# Designing a minibinder against a Sciaridae peptidylprolyl isomerase

The target, a peptidylprolyl isomerase from Sciaridae: MKTVASICIVLAALSSIVNSQKLQITVEENIEDCQYRAQKGDTLYTYYTGTFENGEVFDSNVGKRPYTFRLGARQVIRGMEQGTLGMCEGEKRELIIPSELAYGENGAGDIIPPNTTLIFQVELVKIMRNDEL

The starting binder: QQRPGESEEEFVQRMLEEFQREEEQESEEERQMNKAYAEFLRRKKEEREREGGETEEEAREKYFQPPGYSAEFRKEYEASLQQ

Computed backbone of the complex, before any changes:
């Protein structure tokens, strides 16, 4: 009895710690009949709005040209790569990216402070897949 | 891939060790890249303040593109690794 209860308590505590330090993904617009899912090597065309935890927007390309990156090529922060993996065309996600998966203790310029959680609303509008990657 | 003469147990163990090394290396590489990026952005700001050519908005579009790393930085960083 005590041994089983102790194991469950430890597993629950580890899960809480991992969740508090990990990327949090919420699917906000699901695609029921998804035929293609983003994978490493794909070029992704996205719209995003990035906010701090207080709701302040630090960047957005909504209303402009799509932001394009190759998944797995280290062109974006790790949280964005992990958060867009497996997305369908048309899918929308909210990504809560802890600083360890963003710009970390250094931050980025005058806009992203050190040790800052970033929240992105992301829409994947197109996947371009190339066999020669 | 399994090497000639390597048992399945040896193969699995080698793969696990390789995975662990890759995770540690990727974490350190990301830390170094972020440090270099912060230094790059600081240097570009100091150059703007000294020389006065670009506005802050122009510099932001050129050097700071969240959620990413700007192409200008990536080119400079990759060249520095070849030294």

Every structure and effect described here comes from computation, not measurement.

## Step 1: L41K/F64Y/Y69H

In the prediction, the L41K/F64Y/Y69H variant looks like a far worse binder than the starting design, which remains the incumbent. Originally, binder Leu41 in helix 2 lies against target Ala108 and Gly109. In the binder's loop, Phe64 meets target Ala108, Ile111 and Ile112, and Tyr69 meets target Val76, Ile77 and Tyr103. The variant has no reliable placement, perhaps because these largely nonpolar surfaces suit more polar side chains poorly.

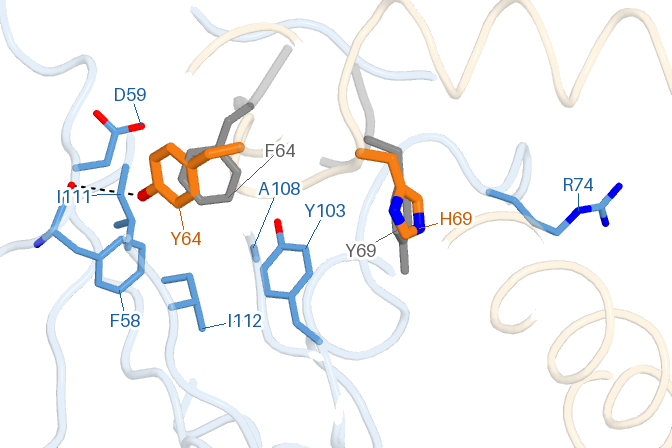
F64Y and Y69H near target Arg74, Tyr103, Ile111 and Ile112, with old side chains gray, new ones orange and target residues blue. Each close-up shows one of several predicted models, with close polar atoms joined by dashes; the discussion ignores those that don't recur across predictions.

## Step 2: Y37W/Y69F

Predicted binding under Y37W/Y69F is severely impaired, and the incumbent stays. Binder Tyr37, in helix 2, and Tyr69 both rest against target Tyr103. Although both replacements are aromatic, no dependable complex emerges. The larger ring at 37 or the missing hydroxyl at 69 could be responsible.

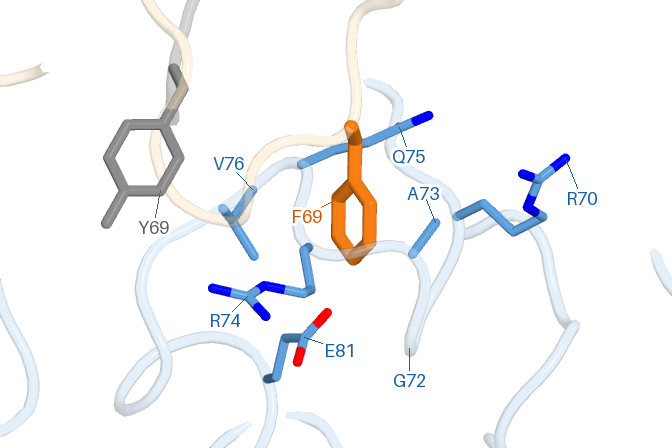
Y69F, overlaid on the earlier design's pose, near target Arg74, Gln75 and Val76.

## Step 3: S27P

The S27P variant is predicted to bind the target far better and becomes the incumbent. Binder Ser27, in helix 2, only grazes target Arg78, and proline makes no lasting contact. The gains appear in helix 1: binder Glu8 forms a salt bridge with target Arg37, Val12 leans on that arginine, and Met15 meets target Leu85. Proline restricts the backbone and may thereby hold helix 1 toward the target.

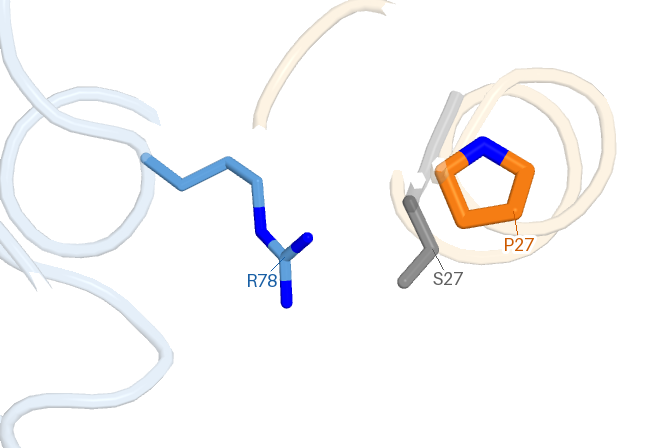
S27P beside target Arg78.

## Step 4: E8D/F19D/P67V

The modelled E8D/F19D/P67V variant looks like a much worse binder than the incumbent and is discarded. Binder Asp8 keeps the bridge to target Arg37, and Val67 retains the loop proline's contacts with target Tyr48, Tyr67, Met80 and Phe120. In helix 1, binder Phe19 had covered target Lys40, Gly72, Glu81, Gln82 and Leu85. Aspartate instead bridges to target Lys40 and Arg78, which may be poor compensation for a broad aromatic surface.

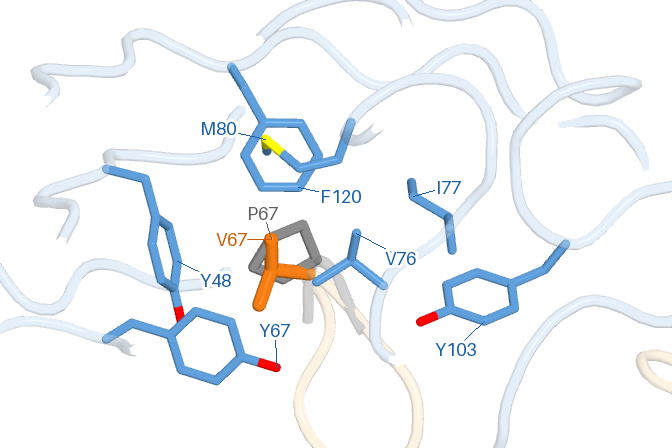
P67V among target Tyr48, Tyr67, Met80 and Phe120.

## Step 5: F11Q/E23Q

Binding under F11Q/E23Q is predicted to improve, and both helix 1 changes pass into the incumbent. Binder Phe11 merely brushes target Arg37, and glutamine has no regular partner there. Binder Glu23 bridges to target Arg78 but sits near the similarly charged Glu81. Neutral Gln23 gives up the bridge and hydrogen-bonds to target Arg78, Glu81 and Gln82. Relief of repulsion is a plausible cause, although neither change is tested alone.

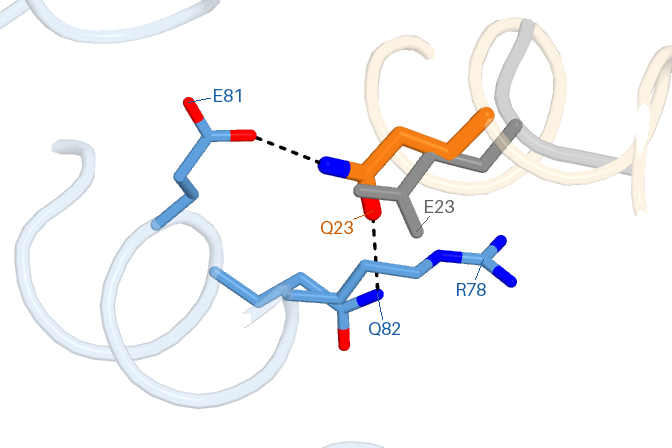
E23Q with target Arg78, Glu81 and Gln82.

## Step 6: N34W/A38N

The N34W/A38N variant is expected to bind far worse and is set aside. In helix 2, binder Asn34 hydrogen-bonds to the backbone of target Ala102; tryptophan loses this bond and lies against target Ile77 and Tyr103. Binder Asn38 trades alanine's contact with target Asn106 for bonds to the Gly107 and Gly109 backbone. The added bulk may displace neighbors, since binder Tyr37, Pro67 and Tyr69 all lose contacts.

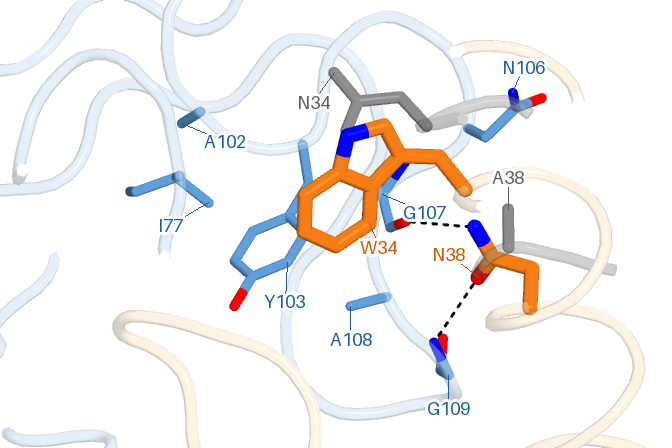
N34W and A38N along target Ala102, Tyr103, Asn106, Gly107 and Gly109.

## Step 7: E29L/R60S/Y69N

Computationally, E29L/R60S/Y69N looks like a far worse binder than the incumbent, which is retained. The changes remove the charge of helix 2's Glu29, paired with target Arg74; the long chain of helix 3's Arg60, resting on target Ile111; and the ring of binder Tyr69. With no trustworthy pose for the variant, their effects cannot be separated.

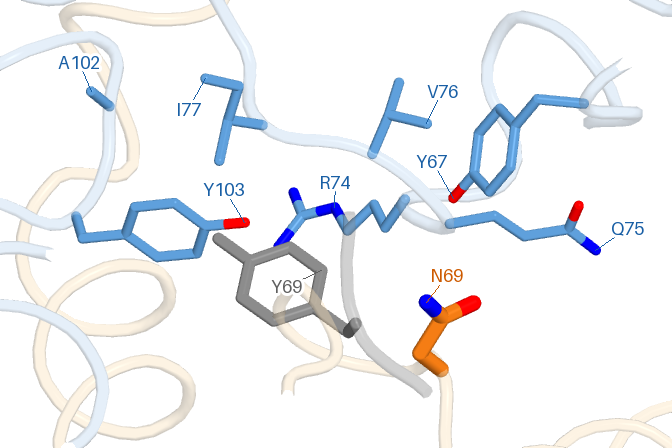
Y69N, superimposed on the earlier design's pose, near target Val76, Ile77 and Tyr103.

## Step 8: E8D/Q11E/E30D

Modelled binding under E8D/Q11E/E30D is improved, making this variant the incumbent. Binder Asp8 and, in helix 2, Asp30 preserve the salt bridges to target Arg37 and Arg78, while Glu11 only skims Arg37. Binder Pro67 stops packing against target Ile77 but keeps their backbone bond. These contacts do not explain the gain, though extra negative charge near an arginine may help.

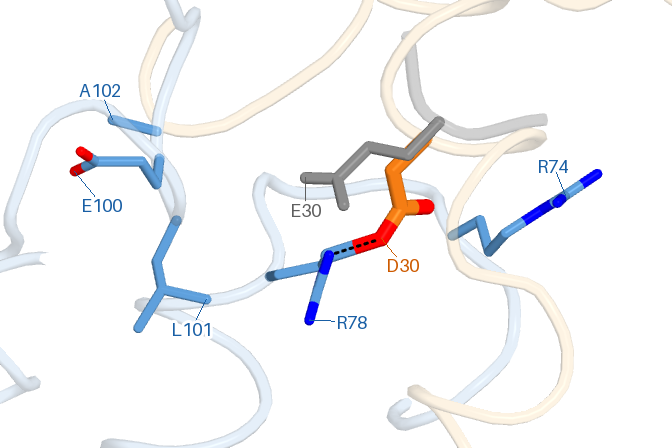
E30D near target Arg74 and Arg78.

## Step 9: Q65W

The Q65W variant is predicted to bind far worse and is rejected. Gln65, in the binder's loop, has only glancing contact with target Tyr67 and Tyr103. Tryptophan finds no stable partner, and the binder adopts a different pose. A position with little direct contact may still lack room for a large ring.

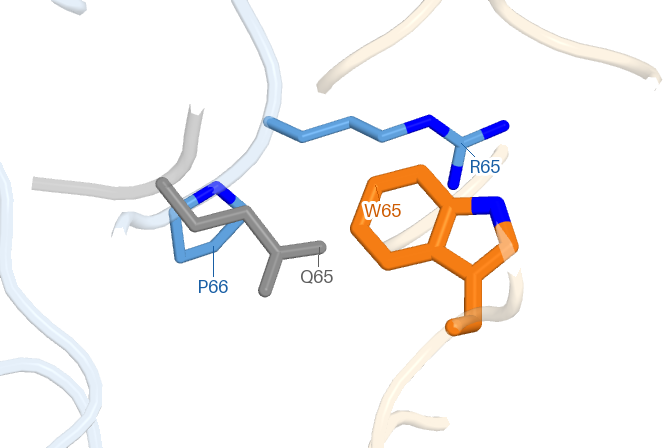
Q65W, with the old binder overlaid on the new pose, near target Arg65 and Pro66.

## Step 10: E22D/A38S

The E22D/A38S variant looks, in the model, like a worse binder, so the incumbent stands. Shortening helix 1's Glu22 breaks its salt bridge with target Lys40. Binder Ser38 stays against target Asn106 and adds bonds to the Asn106 and Gly109 backbone. The lost bridge may outweigh these gains, or, as step 6 also allows, position 38 may favor a small nonpolar group.

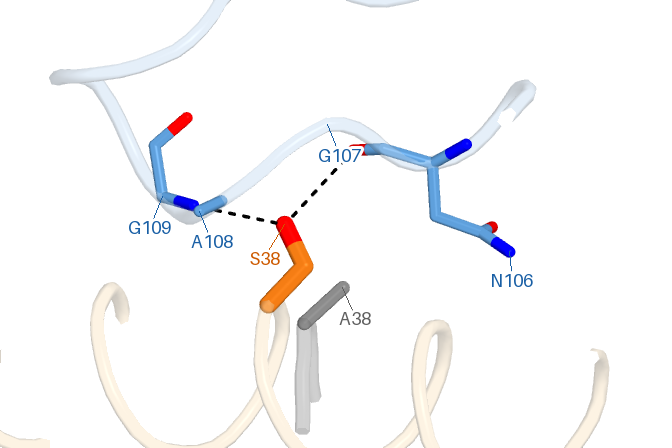
A38S beside target Asn106 through Gly109.

## Step 11: L41F/K45G/P67L

Binding under L41F/K45G/P67L is computed to be greatly impaired, and the changes are dropped. Binder Phe41 keeps leucine's partners, but Gly45 loses lysine's salt bridge with target Asp110 and may loosen helix 2. Binder Leu67 reaches further, to target Phe69 and Val76, while neighboring Pro66 loses its backbone bond to target Tyr48. Filling this pocket more fully may not replace proline's control of loop shape.

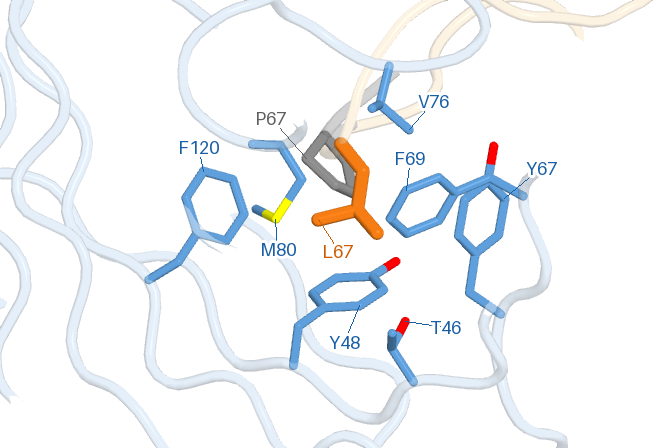
L67 from the P67L change among target Tyr48, Tyr67, Phe69, Val76, Met80 and Phe120.

## Step 12: N34L/K45R

The N34L/K45R variant is expected to bind worse and is not kept. Binder Leu34 still touches target Tyr103 but, like tryptophan earlier, loses the bond to the Ala102 backbone. Binder Arg45 retains the bridge to target Asp110 without lysine's close packing. Either loss could account for the decline.

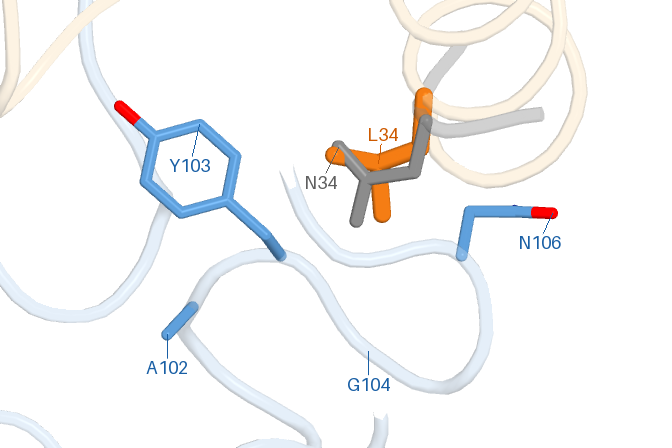
N34L near target Ala102 and Tyr103.

## Step 13: F19K/F64Y

As modelled, F19K/F64Y looks like a worse binder than the incumbent, which continues. Binder Lys19 holds none of phenylalanine's contacts, and Asp8, Val12 and Met15 also disengage. Binder Tyr64 gains a bond to the backbone of target Asp110 but leaves Ile112. Together with step 4, this suggests that Phe19 anchors helix 1 and that neither charge substitutes for it.

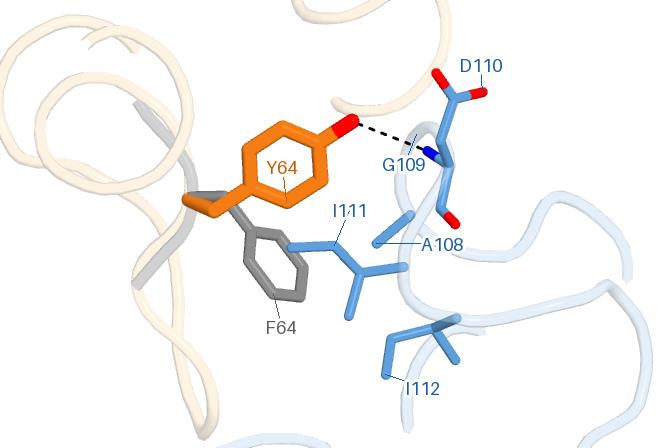
F64Y against target Ala108 through Ile112.

## Step 14: E24S/R74A

Predicted binding under E24S/R74A is impaired, leaving the incumbent in place. Position 24 in the binder's helix 1 has no consistent partner before or after. In helix 4, binder Arg74 lies against target Gln75, and alanine loses that contact. This is the more obvious cost, and it comes despite new contacts from binder Gln23 and Pro67.

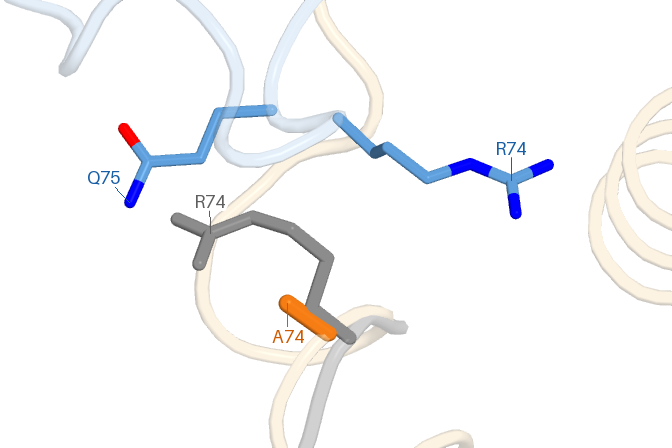
Binder change R74A near the target's Arg74 and Gln75.

## Step 15: V12F

The V12F variant binds worse in the prediction and is discarded. Binder Val12 rests on target Arg37, whereas phenylalanine reaches to Leu85 and Gly86, and binder Asp8 loses its bridge to Arg37. The larger ring probably disturbs the seating of this part of helix 1.

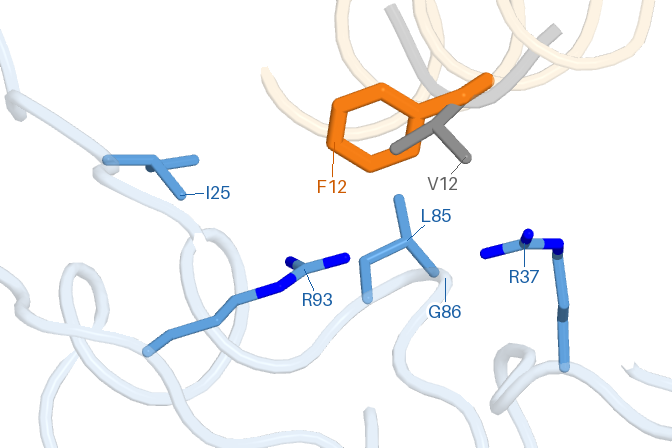
V12F near target Arg37, Leu85 and Gly86.

## Step 16: E29D/Y69S

The computed E29D/Y69S variant looks like a much worse binder, and the incumbent holds. Binder Asp29 keeps the bridge to target Arg74, though not the packing. Binder Ser69 loses tyrosine's contacts with target Val76, Ile77 and Tyr103, along with its backbone bond to Gln75. The missing ring is the likelier cause, although step 2 hints that a ring alone may not suffice.

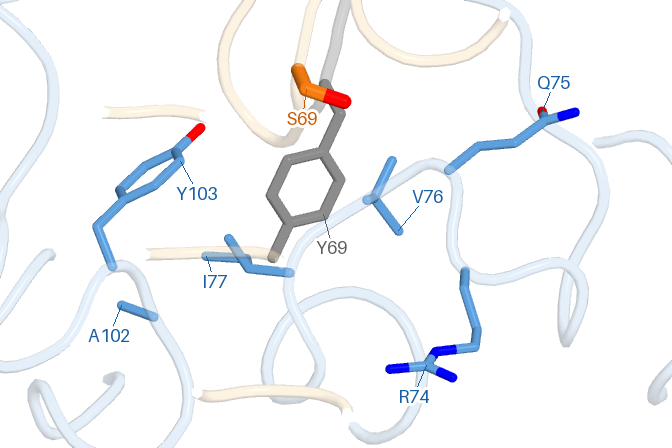
Y69S near target Gln75, Val76, Ile77 and Tyr103.

## Step 17: Q20S/F64D/G68K

Binding under Q20S/F64D/G68K is predicted to be sharply impaired, and none of the changes is kept. In helix 1, Ser20 loses glutamine's hydrogen bond to target Gln82. Binder Asp64 retains only target Ile111, placing a charge on a nonpolar patch. Binder Lys68 keeps glycine's backbone bond to target Tyr103 and touches target Tyr67, but binder Pro66 loses its bond to Tyr48, suggesting a distorted loop.

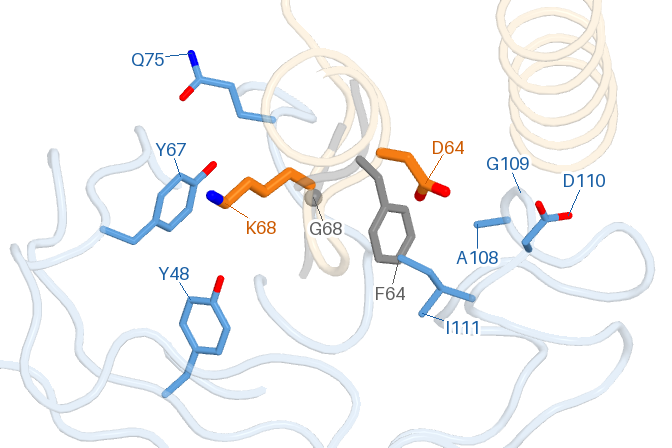
G68K and F64D near target Tyr48, Tyr67, Ala108 and Ile111.

## Step 18: E29Y/K45N/P67W

The E29Y/K45N/P67W variant is modelled to bind far worse and is rejected. The binder's salt bridges to target Arg74 and Asp110 disappear, and Tyr29 lies against target Arg78 instead. Binder Trp67 makes no sustained contact, and the whole pose changes. Tryptophan may be too large for proline's pocket, though the lost charges could also contribute.

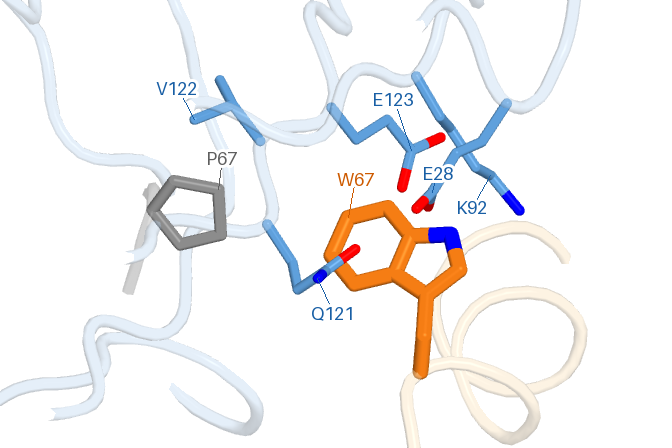
P67W, with the old binder superimposed on the new pose, near target Glu28, Lys92 and Gln121.

## Step 19: R74S

In the prediction, R74S looks like a worse binder than the incumbent, which is unchanged. Like alanine in step 14, serine loses the contact with target Gln75. Because this change stands alone, it supports the inference that binder Arg74 contributes, probably through its reach.

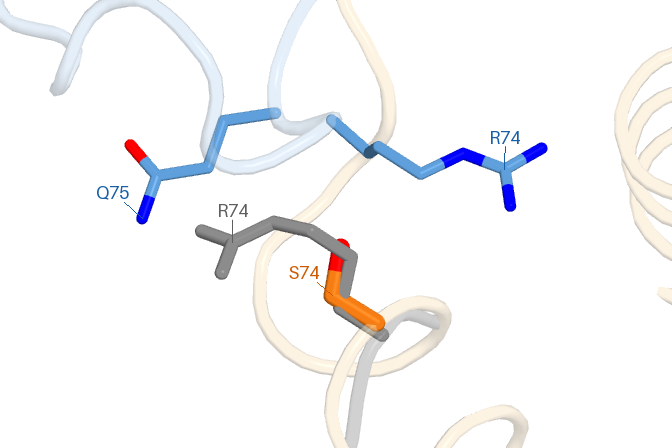
Binder change R74S beside the target's Arg74 and Gln75.

## The resulting design

The best design comes from step 8 and carries E8D/F11E/E23Q/S27P/E30D relative to the start. It is predicted to bind far better than the starting design, with a confidently modelled interface.

Its sequence: QQRPGESDEEEVQRMLEEFQREQEQEPEEDRQMNKAYAEFLRRKKEEREREGGETEEEAREKYFQPPGYSAEFRKEYEASLQQ

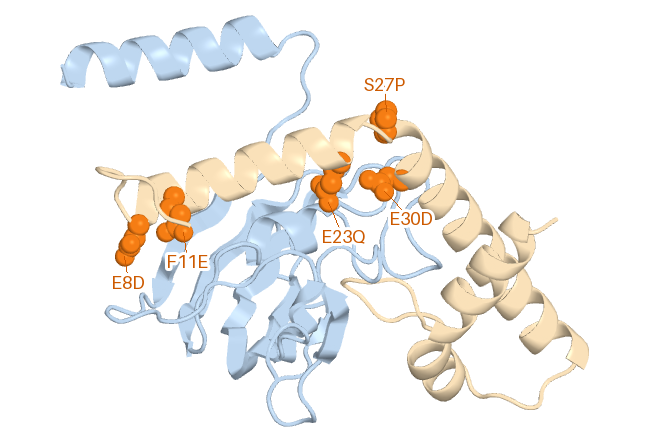
The whole final complex, with the target pale blue, the binder pale orange and side chains that differ from the start as orange spheres.

## What the target wants from a binder

The predictions favor a loop with Pro67 in the pocket formed by target Tyr48, Tyr67, Met80 and Phe120, flanked by binder Pro66 and Gly68, whose backbones hydrogen-bond to the target. Binder Phe64 and Tyr69 supply aromatic rings for the adjoining nonpolar surfaces. Every variant altering binder 64, 67 or 69 fares worse, although each carries other changes too.

In helix 1, the predictions favor aromatic Phe19, compact Val12 and neutral hydrogen-bonding Gln20 and Gln23. Pro27, in helix 2, is the only change that brings a gain alone, apparently by positioning helix 1. Further along helix 2, they favor Asn34 for its bond to the target backbone, small Ala38, and Tyr37 and Leu41 for packing.

Favored charges complement the target: acids at binder 8, 22, 29 and 30 face target Arg37, Lys40, Arg74 and Arg78, while binder Lys45 faces target Asp110. Aspartate serves at 8 and 30, but 22 appears to need glutamate's length.

The predictions argue against large rings at binder 12, 34, 65 and 67, charges at 19 and 64, and short side chains in place of binder Arg74. Extra contacts seldom appear to repay the disruption of those already holding the binder in place.